# Redesigning a minibinder against a DUF3010 domain protein

The target is a DUF3010 domain-containing protein from Gammaproteobacteria, with this sequence: MKILGIELNAKEAVLCLMASESGLFNVMECRTRGIELRDAETAEGVRGFQFQMIKLIDDYAIDKVVIKQRHAKGKFAGSTNSFKMEAAIQLIDTVSVEVIPATEIKETLKKNPLDYNMKDLELRKFQEDAFYTAYTFALRDL

The binder is a 67-residue minibinder, which starts as: DDKELIKKLKSLSEEEFEELVKSKSFYSKYKGKSFIYPYKNHVILFIKRGKKNGEDIYKAIVKRRKQ

Predicted structure:
């Protein structure tokens, strides 16, 4: 099973591609660490983002997409652009897409702690939350 | 091959698994990658460190799972 973990920020979808088989997980090599929303103010810009996401999903035969939940309101709310990206990904109909509650990610890390750096997984530090989102999904039934 | 590695890990006895955790090293024909293996009350990160006799050597980082 191939799981794409996503953290959305104001600029891009940050990615971690994970393979999970029979209780063993590993980070897969991916041709990009993120997909940028270059123009959030036009339909063409949002379609371009969605197309790049669909292309990645198809090229890697991704089975599941999981997105880290962000707050909709308040001081720590996600950017408006991040919610445009979330909607564009959710509308993709070729793959299962799910938004993972931030509380579930926090609880999973508490119950299943890791003590290593992202370099040991061949990830950059900014991919950490994308990895934790995929990790949470991979552990759901274990 | 991931299937061969999983088969090897699942074939370990309790004593063999405990010795693996103590030694913090593991030899496998599995190529290339660090990997994560949740096993019973532990999450184990296997980090590739090199090769010996054509097999990859992994360092194991072991953390206890909590309820």
């Amino acid at each position: 099973m191939k799981i794409l973990g996503i953290e959305l920020n104001a600029k891009e979808a940050v990615l971690c591609l994970m393979a999970s088989e029979s209780g063993l997980f590993n980070v897969m090599e991916c041709r990009t660490r993120g997909i940028e929303l270059r123009d959030a103010e036009t339909a063409e810009g949002v379609r371009g983002f969605q197309f790049q996401m669909i292309k990645l999903i198809d090229d890697y035969a991704i089975d599941k997409v999981v997105i880290k939940q962000r707050h909709a309101k308040g001081k720590f709310a996600g950017s408006t652009n991040s919610f445009k990206m979330e909607a564009a990904i959710q509308l993709i109909d070729t793959v299962s897409v799910e938004v993972i509650p931030a509380t579930e990610i926090k609880e999973t890390l508490k119950k299943n702690p890791l003590d290593y750096n992202m370099k040991d997984l061949e990830l950059r530090k900014f991919q950490e939350d994308a990895f934790y989102t995929a990790y949470t999904f991979a552990l759901r039934d274990l | 091959d991931d299937k061969e590695l999983i088969k090897k890990l699942k074939s370990l006895s309790e004593e063999e698994f405990e010795e693996l955790v103590k030694s913090k090293s593991f030899y496998s024909k599995y190529k290339g990658k660090s990997f994560i293996y949740p096993y019973k009350n532990h999450v184990i990160l296997f980090i590739k460190r090199g090769k010996k006799n054509g097999e990859d050597i992994y360092k194991a980082i072991v953390k206890r799972r909590k309820q």

Every structure and outcome below is computed, not measured, so real binding could differ from what the model predicts.

## K63→F + R65→D

K63, on the binder's last strand, packs against the target's P113 and D115. R65, in the loop just after it, hydrogen-bonds to N112 and to the backbone of L142. Would a candidate with K63→F + R65→D bind the target less well than the starting design?

Yes, far less well, by prediction. The model finds no placement it trusts, so there are no new contacts to read. A likely reason is charge: the pair removes two positive side chains, one of them beside the acidic D115, and adds a negative one. The starting design stays the best design so far.

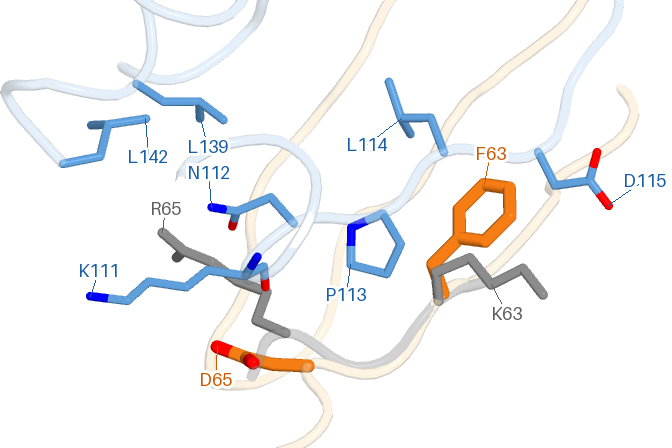
K63→F and R65→D, with the old side chains in gray, the new ones in orange and the target's K111, N112, P113, L114, D115, L139 and L142 in blue. Throughout, dashed lines are the polar contacts of just the one model drawn; only those that persist from model to model count as bonds in the text.

## S28→G + Y37→F

S28, on the first strand, has no steady contact with the target. Y37, on the second strand, lies against the target's G23 and L24. Is S28→G + Y37→F harmful or helpful to the complex?

Helpful, the model predicts, and both mutations are carried forward. F37 keeps the contacts with G23 and L24, and G28 still touches nothing. Elsewhere, the binder's Y30 gains a hydrogen bond to N26, while K66 no longer packs on K111. Losing a polar hydroxyl beside greasy L24 may help, but the two mutations were not separated.

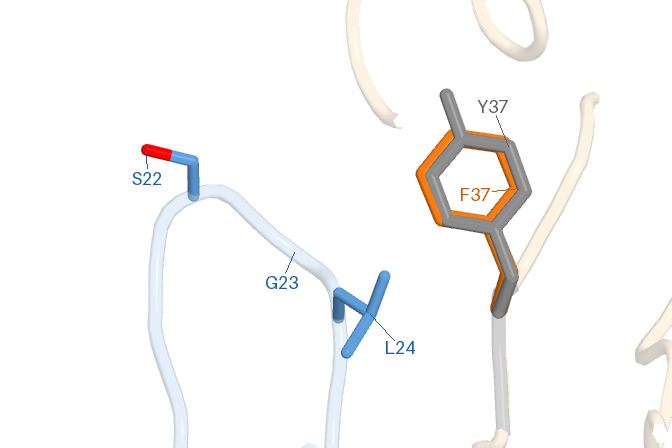
Y37→F beside the target's S22, G23 and L24.

## I61→F + R65→H

I61, on the last strand, packs on the target's D115, and R65 hydrogen-bonds to N112. What does I61→F + R65→H do to the binder's predicted affinity for the target?

It lowers it, according to the model, so neither mutation is kept. F61 hardly meets D115, and H65 rests on P113 without the bond to N112. The binder's S34 also loses its hydrogen bond to the backbone of D120, and K66 its backbone pairing with K111; V43 gains contact with Y135. An uncharged ring probably has little to offer an acid like D115, though the histidine may matter as much.

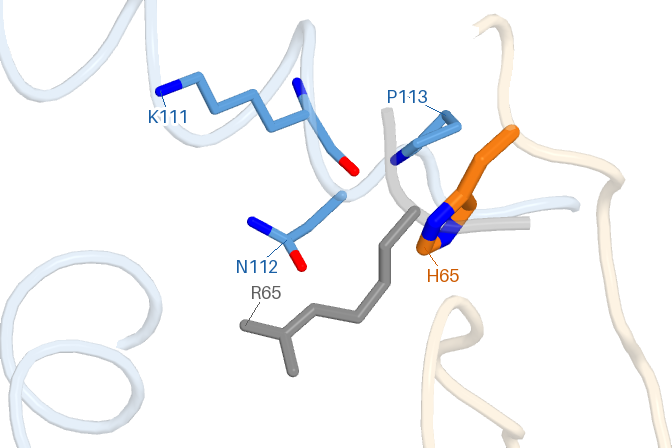
R65→H near the target's K111, N112 and P113, with the old binder laid onto the new pose.

## S34→G + F37→N

S34, at the start of the second strand, uses its side chain to hydrogen-bond to the backbone of the target's D120. F37, further along, covers G23 and L24. Relative to the best design so far, would S34→G + F37→N be expected to raise or lower binding?

Lower it, most likely, and by a large predicted margin. The model again settles on no reliable pose, so the contacts cannot be compared. One plausible cause is polarity, since asparagine is a poor match for L24. The pair leaves open how much the glycine contributes. Both mutations are dropped.

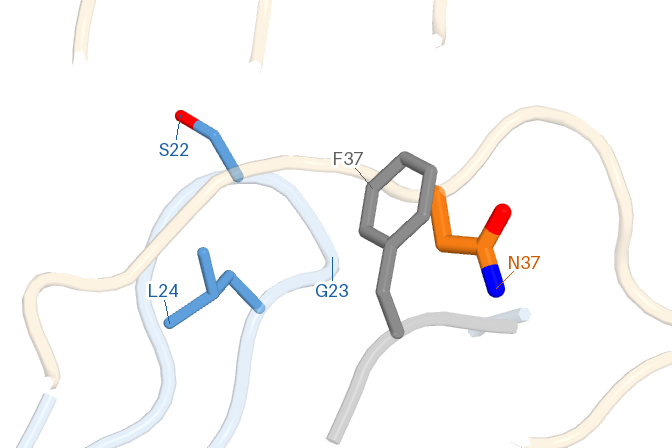
F37→N near the target's S22, G23 and L24, with the variant laid onto the earlier design's pose.

## P38→V

P38, next along the same strand, packs on the target's F25, L139 and L142. Is P38→V, made alone, deleterious to binding of the target?

No; it is predicted to be advantageous, and V38 joins the best design so far. Valine keeps all three greasy contacts and adds a backbone-to-backbone hydrogen bond with G23. Proline lacks the backbone N–H that other residues have, which probably explains why the strand pairs better without it. On the helix, L5 now packs on L24 and I6 on E21, while K33 hydrogen-bonds to the backbone of V27.

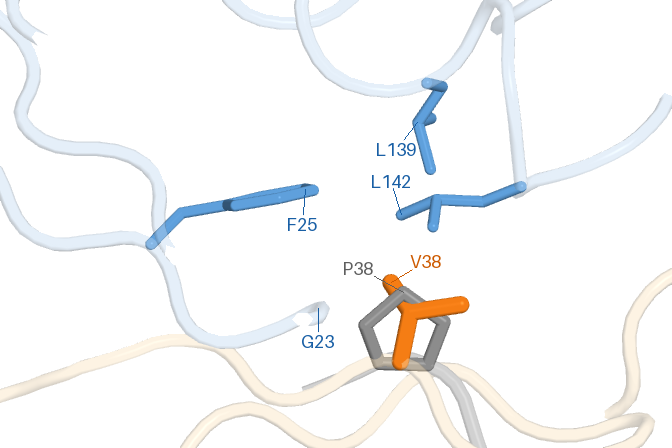
P38→V among the target's G23, F25, L139 and L142.

## I6→V + S25→I + S34→A

I6, on the helix, packs on the target's E21, S22 and L24. S25, on the first strand, makes no steady contact, and S34 hydrogen-bonds to the backbone of D120. Would the candidate with I6→V + S25→I + S34→A bind less well than the best design so far?

No, it would bind better, by prediction, and all three mutations are kept. V6 holds the same three contacts and I25 still touches nothing. A34 only grazes N26, D120 and L121, so its hydrogen bond is gone, as is K33's to V27. In exchange, D2 and K3 at the start of the helix pack on E21, and D2 hydrogen-bonds to N26. These new contacts may outweigh the lost ones, but no single mutation can claim the gain.

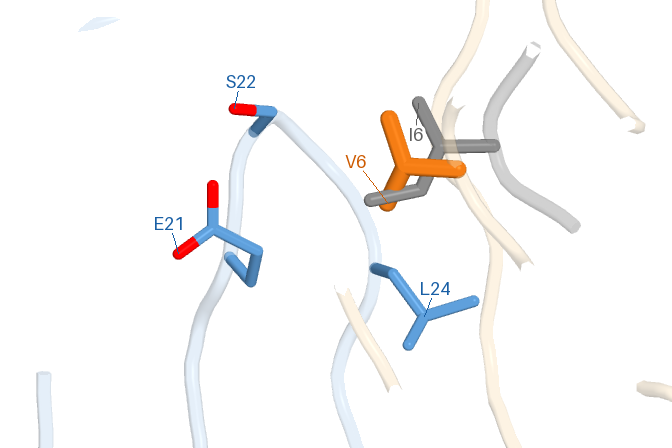
I6→V against the target's E21, S22 and L24.

## I36→M + R65→T

I36, in the middle of the second strand, pairs backbone to backbone with the target's F25 and packs on F25, L114 and F131. R65 hydrogen-bonds to N112 and to the backbone of L142. Is I36→M + R65→T harmful or helpful to the complex?

Harmful, and strongly so in the model; the best design so far is unchanged. M36 keeps the backbone pairing and still packs on F25 and F131, but trades L114 for L121. T65 comes only loosely near K111 and N112, with no hydrogen bond, and D2 loses its bond to N26. Threonine is shorter than arginine and uncharged, which likely accounts for part of the loss.

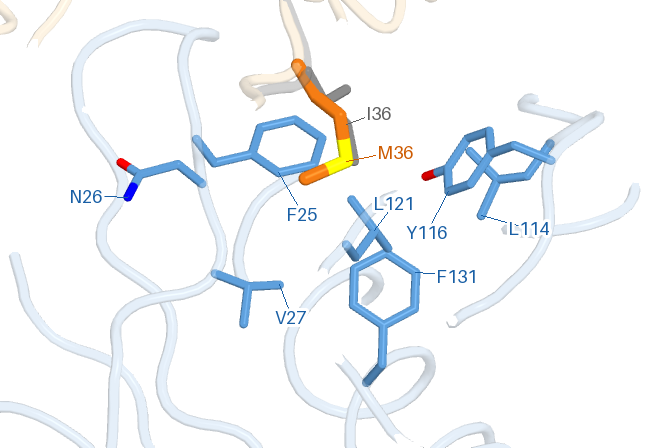
I36→M near the target's F25, N26, V27, L114, Y116, L121 and F131.

## I36→H + L45→E

I36 has the contacts just described, and L45, on the third strand, packs on the target's Y116. What does I36→H + L45→E do to the binder's predicted affinity?

It lowers it a great deal, the model indicates, and neither mutation is kept. H36 retains the backbone pairing and F25 but swaps L114 and F131 for Y116. E45 actually gains contacts, packing on L114, D115 and Y116 and hydrogen-bonding to the backbone of D115. K63 forms a salt bridge with D115, while D2 and K3 lose their hold on E21 and N26. More contacts do not rescue this candidate, perhaps because E45 sets a negative charge beside another one.

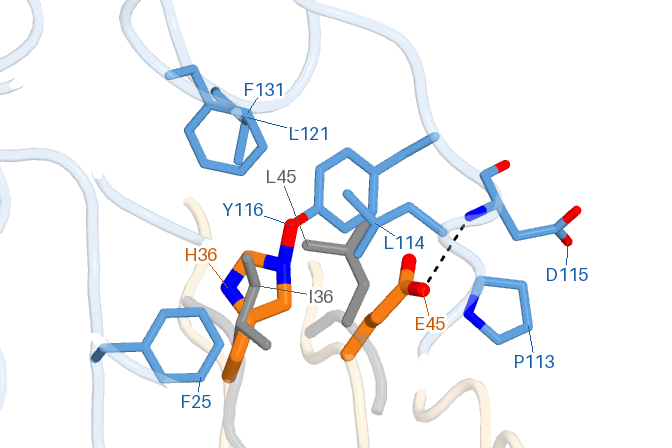
I36→H and L45→E near the target's F25, P113, L114, D115, Y116, L121 and F131.

## I47→K + I61→K

I47, on the third strand, packs on the target's D120, and I61, on the fourth, packs on D115. Relative to the best design so far, would I47→K + I61→K be expected to raise or lower binding?

Raise it, most likely, and both lysines are carried forward. Each keeps its old packing and adds a salt bridge with D120. Around them, K33 forms a salt bridge with E122, K10 hydrogen-bonds to the backbone of S22, and L45 reaches D120; R65 gives up its bond to the backbone of L142. Opposite charges offer a natural explanation, though the two lysines are not tested apart.

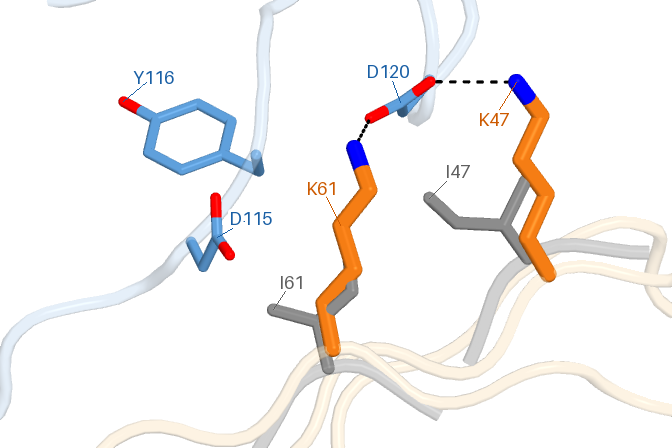
I47→K and I61→K near the target's D115, Y116 and D120.

## F37→M + K47→V

F37 packs on the target's G23 and L24, and K47 both packs on D120 and forms a salt bridge with it. Is F37→M + K47→V deleterious to binding of the target?

Yes, severely so by prediction, and the best design so far stands. M37 still meets L24 but not G23. V47 packs on D120 without the salt bridge, as an uncharged side chain must. D2 also lets go of E21, L24 and N26, though R65 regains the backbone of L142. The lost charge pairing and the lost aromatic ring are both reasonable suspects.

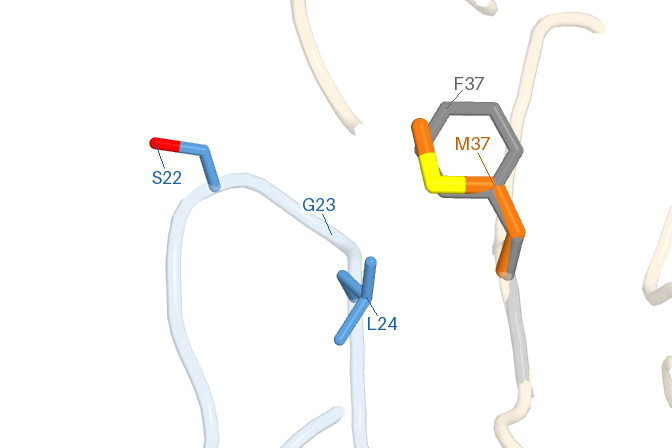
F37→M beside the target's S22, G23 and L24.

## Y27→K + Y30→E

Y27, on the first strand, has no steady contact with the target, while Y30, in the loop that follows, hydrogen-bonds to N26. Would the Y27→K + Y30→E candidate bind less well than the best design so far?

Yes, less well, the model expects, so both tyrosines stay. K27 touches nothing, as before, and E30 makes no steady contact either. The lost bond to N26 is the only change seen at the interface, which makes it the likeliest cause.

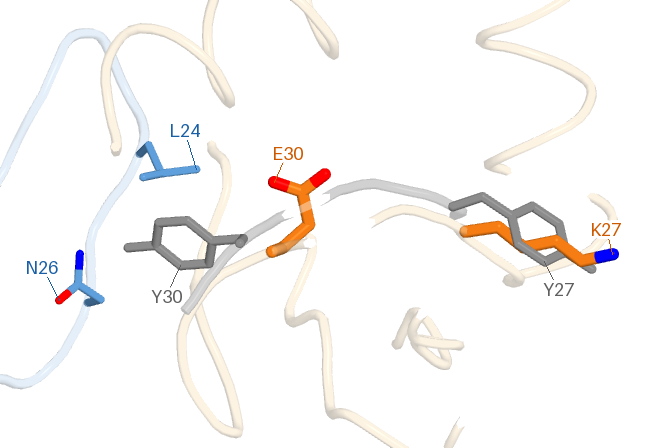
Y27→K and Y30→E near the target's L24 and N26.

## V43→F + K66→R

V43, on the third strand, packs on the target's N112 and L114. K66, near the binder's end, pairs backbone to backbone with K111 and packs on it. Is V43→F + K66→R harmful or helpful?

Harmful, with a large predicted loss, and neither mutation is adopted. F43 keeps its contacts and adds L139; R66 keeps its own and adds P113. Yet D2 loses its bond to N26, K10 its bond to S22 and K33 its salt bridge with E122. The bulk of phenylalanine may disturb the fit, although the contacts alone do not prove it.

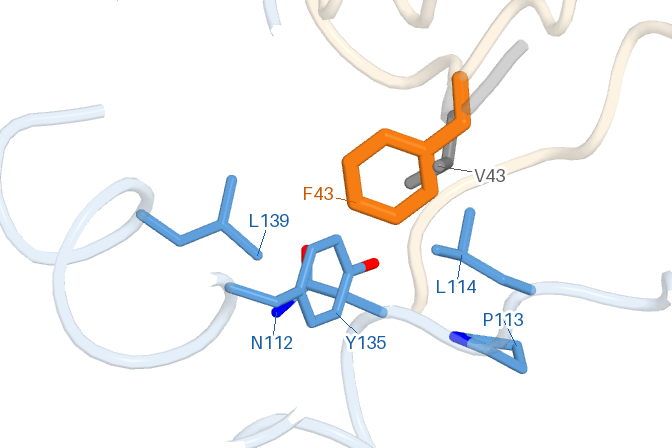
V43→F among the target's N112, P113, L114, Y135 and L139.

## L5→Y + F37→T

L5, on the helix, packs on the target's L24, and F37 covers G23 and the same L24. What does L5→Y + F37→T do to the binder's predicted affinity?

It lowers it sharply, in the model's estimate, and the best design so far is retained. Y5 finds no steady contact. T37 hydrogen-bonds to the backbone of G23 but no longer packs on L24, and D2 loses E21, L24 and N26. L24 is thus stripped of much of its greasy cover, which probably costs more than one new hydrogen bond returns.

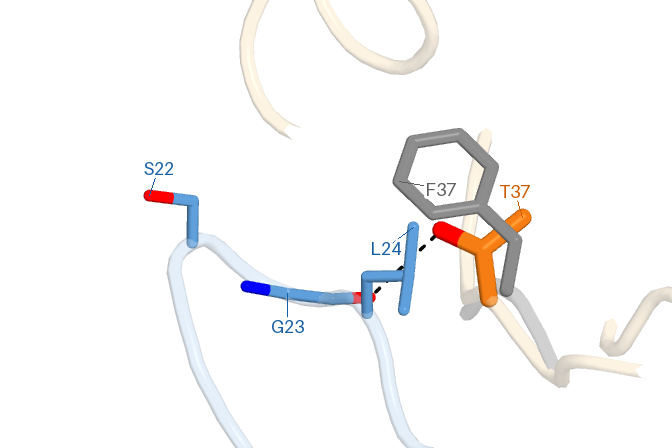
F37→T beside the target's S22, G23 and L24.

## A34→K + V38→L

A34 only skims the target's N26 and D120. V38 pairs backbone to backbone with G23 and packs on F25, L139 and L142. Relative to the best design so far, would A34→K + V38→L be expected to raise or lower binding?

Lower it, most likely, and by a lot in the model; both mutations are discarded. K34 packs on D120 and E122 and forms a salt bridge with E122, but K33 loses its own salt bridge there, and K47 its packing on D120. L38 keeps the backbone pairing and L139, touches N112, and misses F25 and L142. The new charge seems largely to replace an old one, while the larger leucine fits less well.

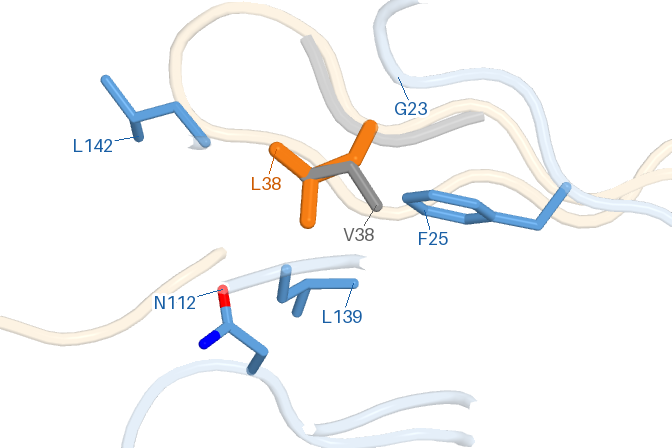
V38→L near the target's G23, F25, N112, L139 and L142.

## V6→M + V43→I

V6 packs on the target's E21, S22 and L24, and V43 on N112 and L114. Is V6→M + V43→I deleterious to binding?

Yes, it is predicted to be deleterious, and both valines remain. M6 keeps all three contacts, while I43 holds N112 but loses L114. D2 again drops E21, L24 and N26, despite small gains by Y30 on N26 and K33 on E122. Both new side chains are larger, so a tighter squeeze is possible, but the pair does not show which one matters.

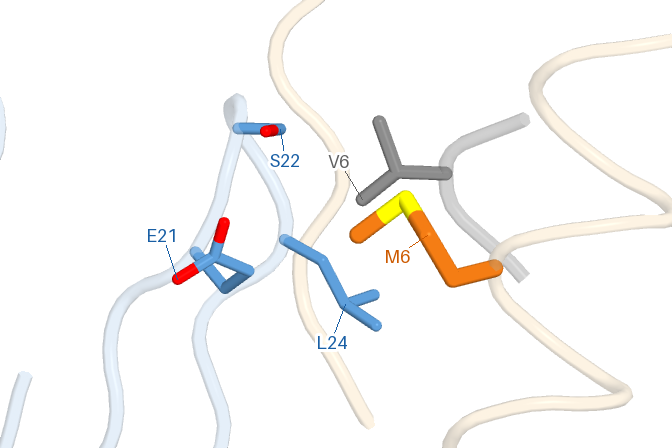
V6→M against the target's E21, S22 and L24.

## K66→R

K66 pairs backbone to backbone with the target's K111 and packs on it. Would K66→R, made alone, bind less well than the best design so far?

No, about as well, by prediction, so lysine simply stays. R66 makes the same contacts. That is unsurprising: both side chains are long and positive, and the hydrogen bond belongs to the backbone.

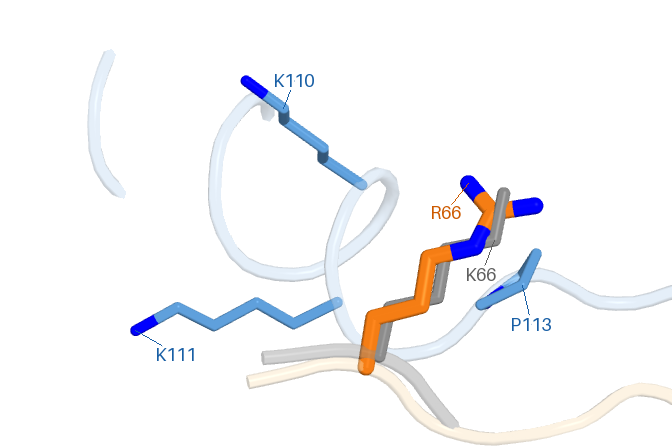
K66→R near the target's K110, K111 and P113.

## The final design

The overall best is the candidate that gained I47→K + I61→K, built on the earlier S28→G + Y37→F, P38→V and I6→V + S25→I + S34→A. It is predicted to bind far better than the starting design: DDKELVKKLKSLSEEEFEELVKSKIFYGKYKGKAFIFVYKNHVILFKKRGKKNGEDIYKAKVKRRKQ

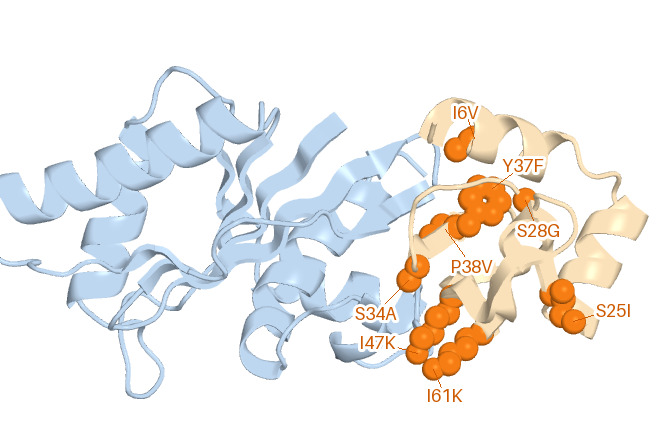
The whole final complex, with the target in pale blue, the binder in pale orange and the side chains that differ from the start as orange spheres.

## What this target wants from a binder

The predictions favor a greasy second strand. Position 37 wants an aromatic side chain over G23 and L24: asparagine, methionine and threonine all appear in pairs predicted to lose heavily. Position 36 favors isoleucine among F25, L114 and F131, and position 38 favors valine, whose predicted advantage over proline was seen on its own. Leucine at 5 helps cover L24.

Around D115 and D120, positive charge is favored. Lysines at 47 and 61 arrive together in a predicted gain, and K63 sits close by. A glutamate at 45 is best avoided, as is an aspartate at 65, where arginine's bond to N112 looks worth keeping. At 66, lysine and arginine appear interchangeable.

Compact side chains seem to suit 6, 34 and 43, and tyrosine suits 30, by its bond to N26. Most of these lessons rest on mutations made together, so they are leads to test singly. Added contacts are not a safe guide either: several candidates gained some and were still predicted to bind worse.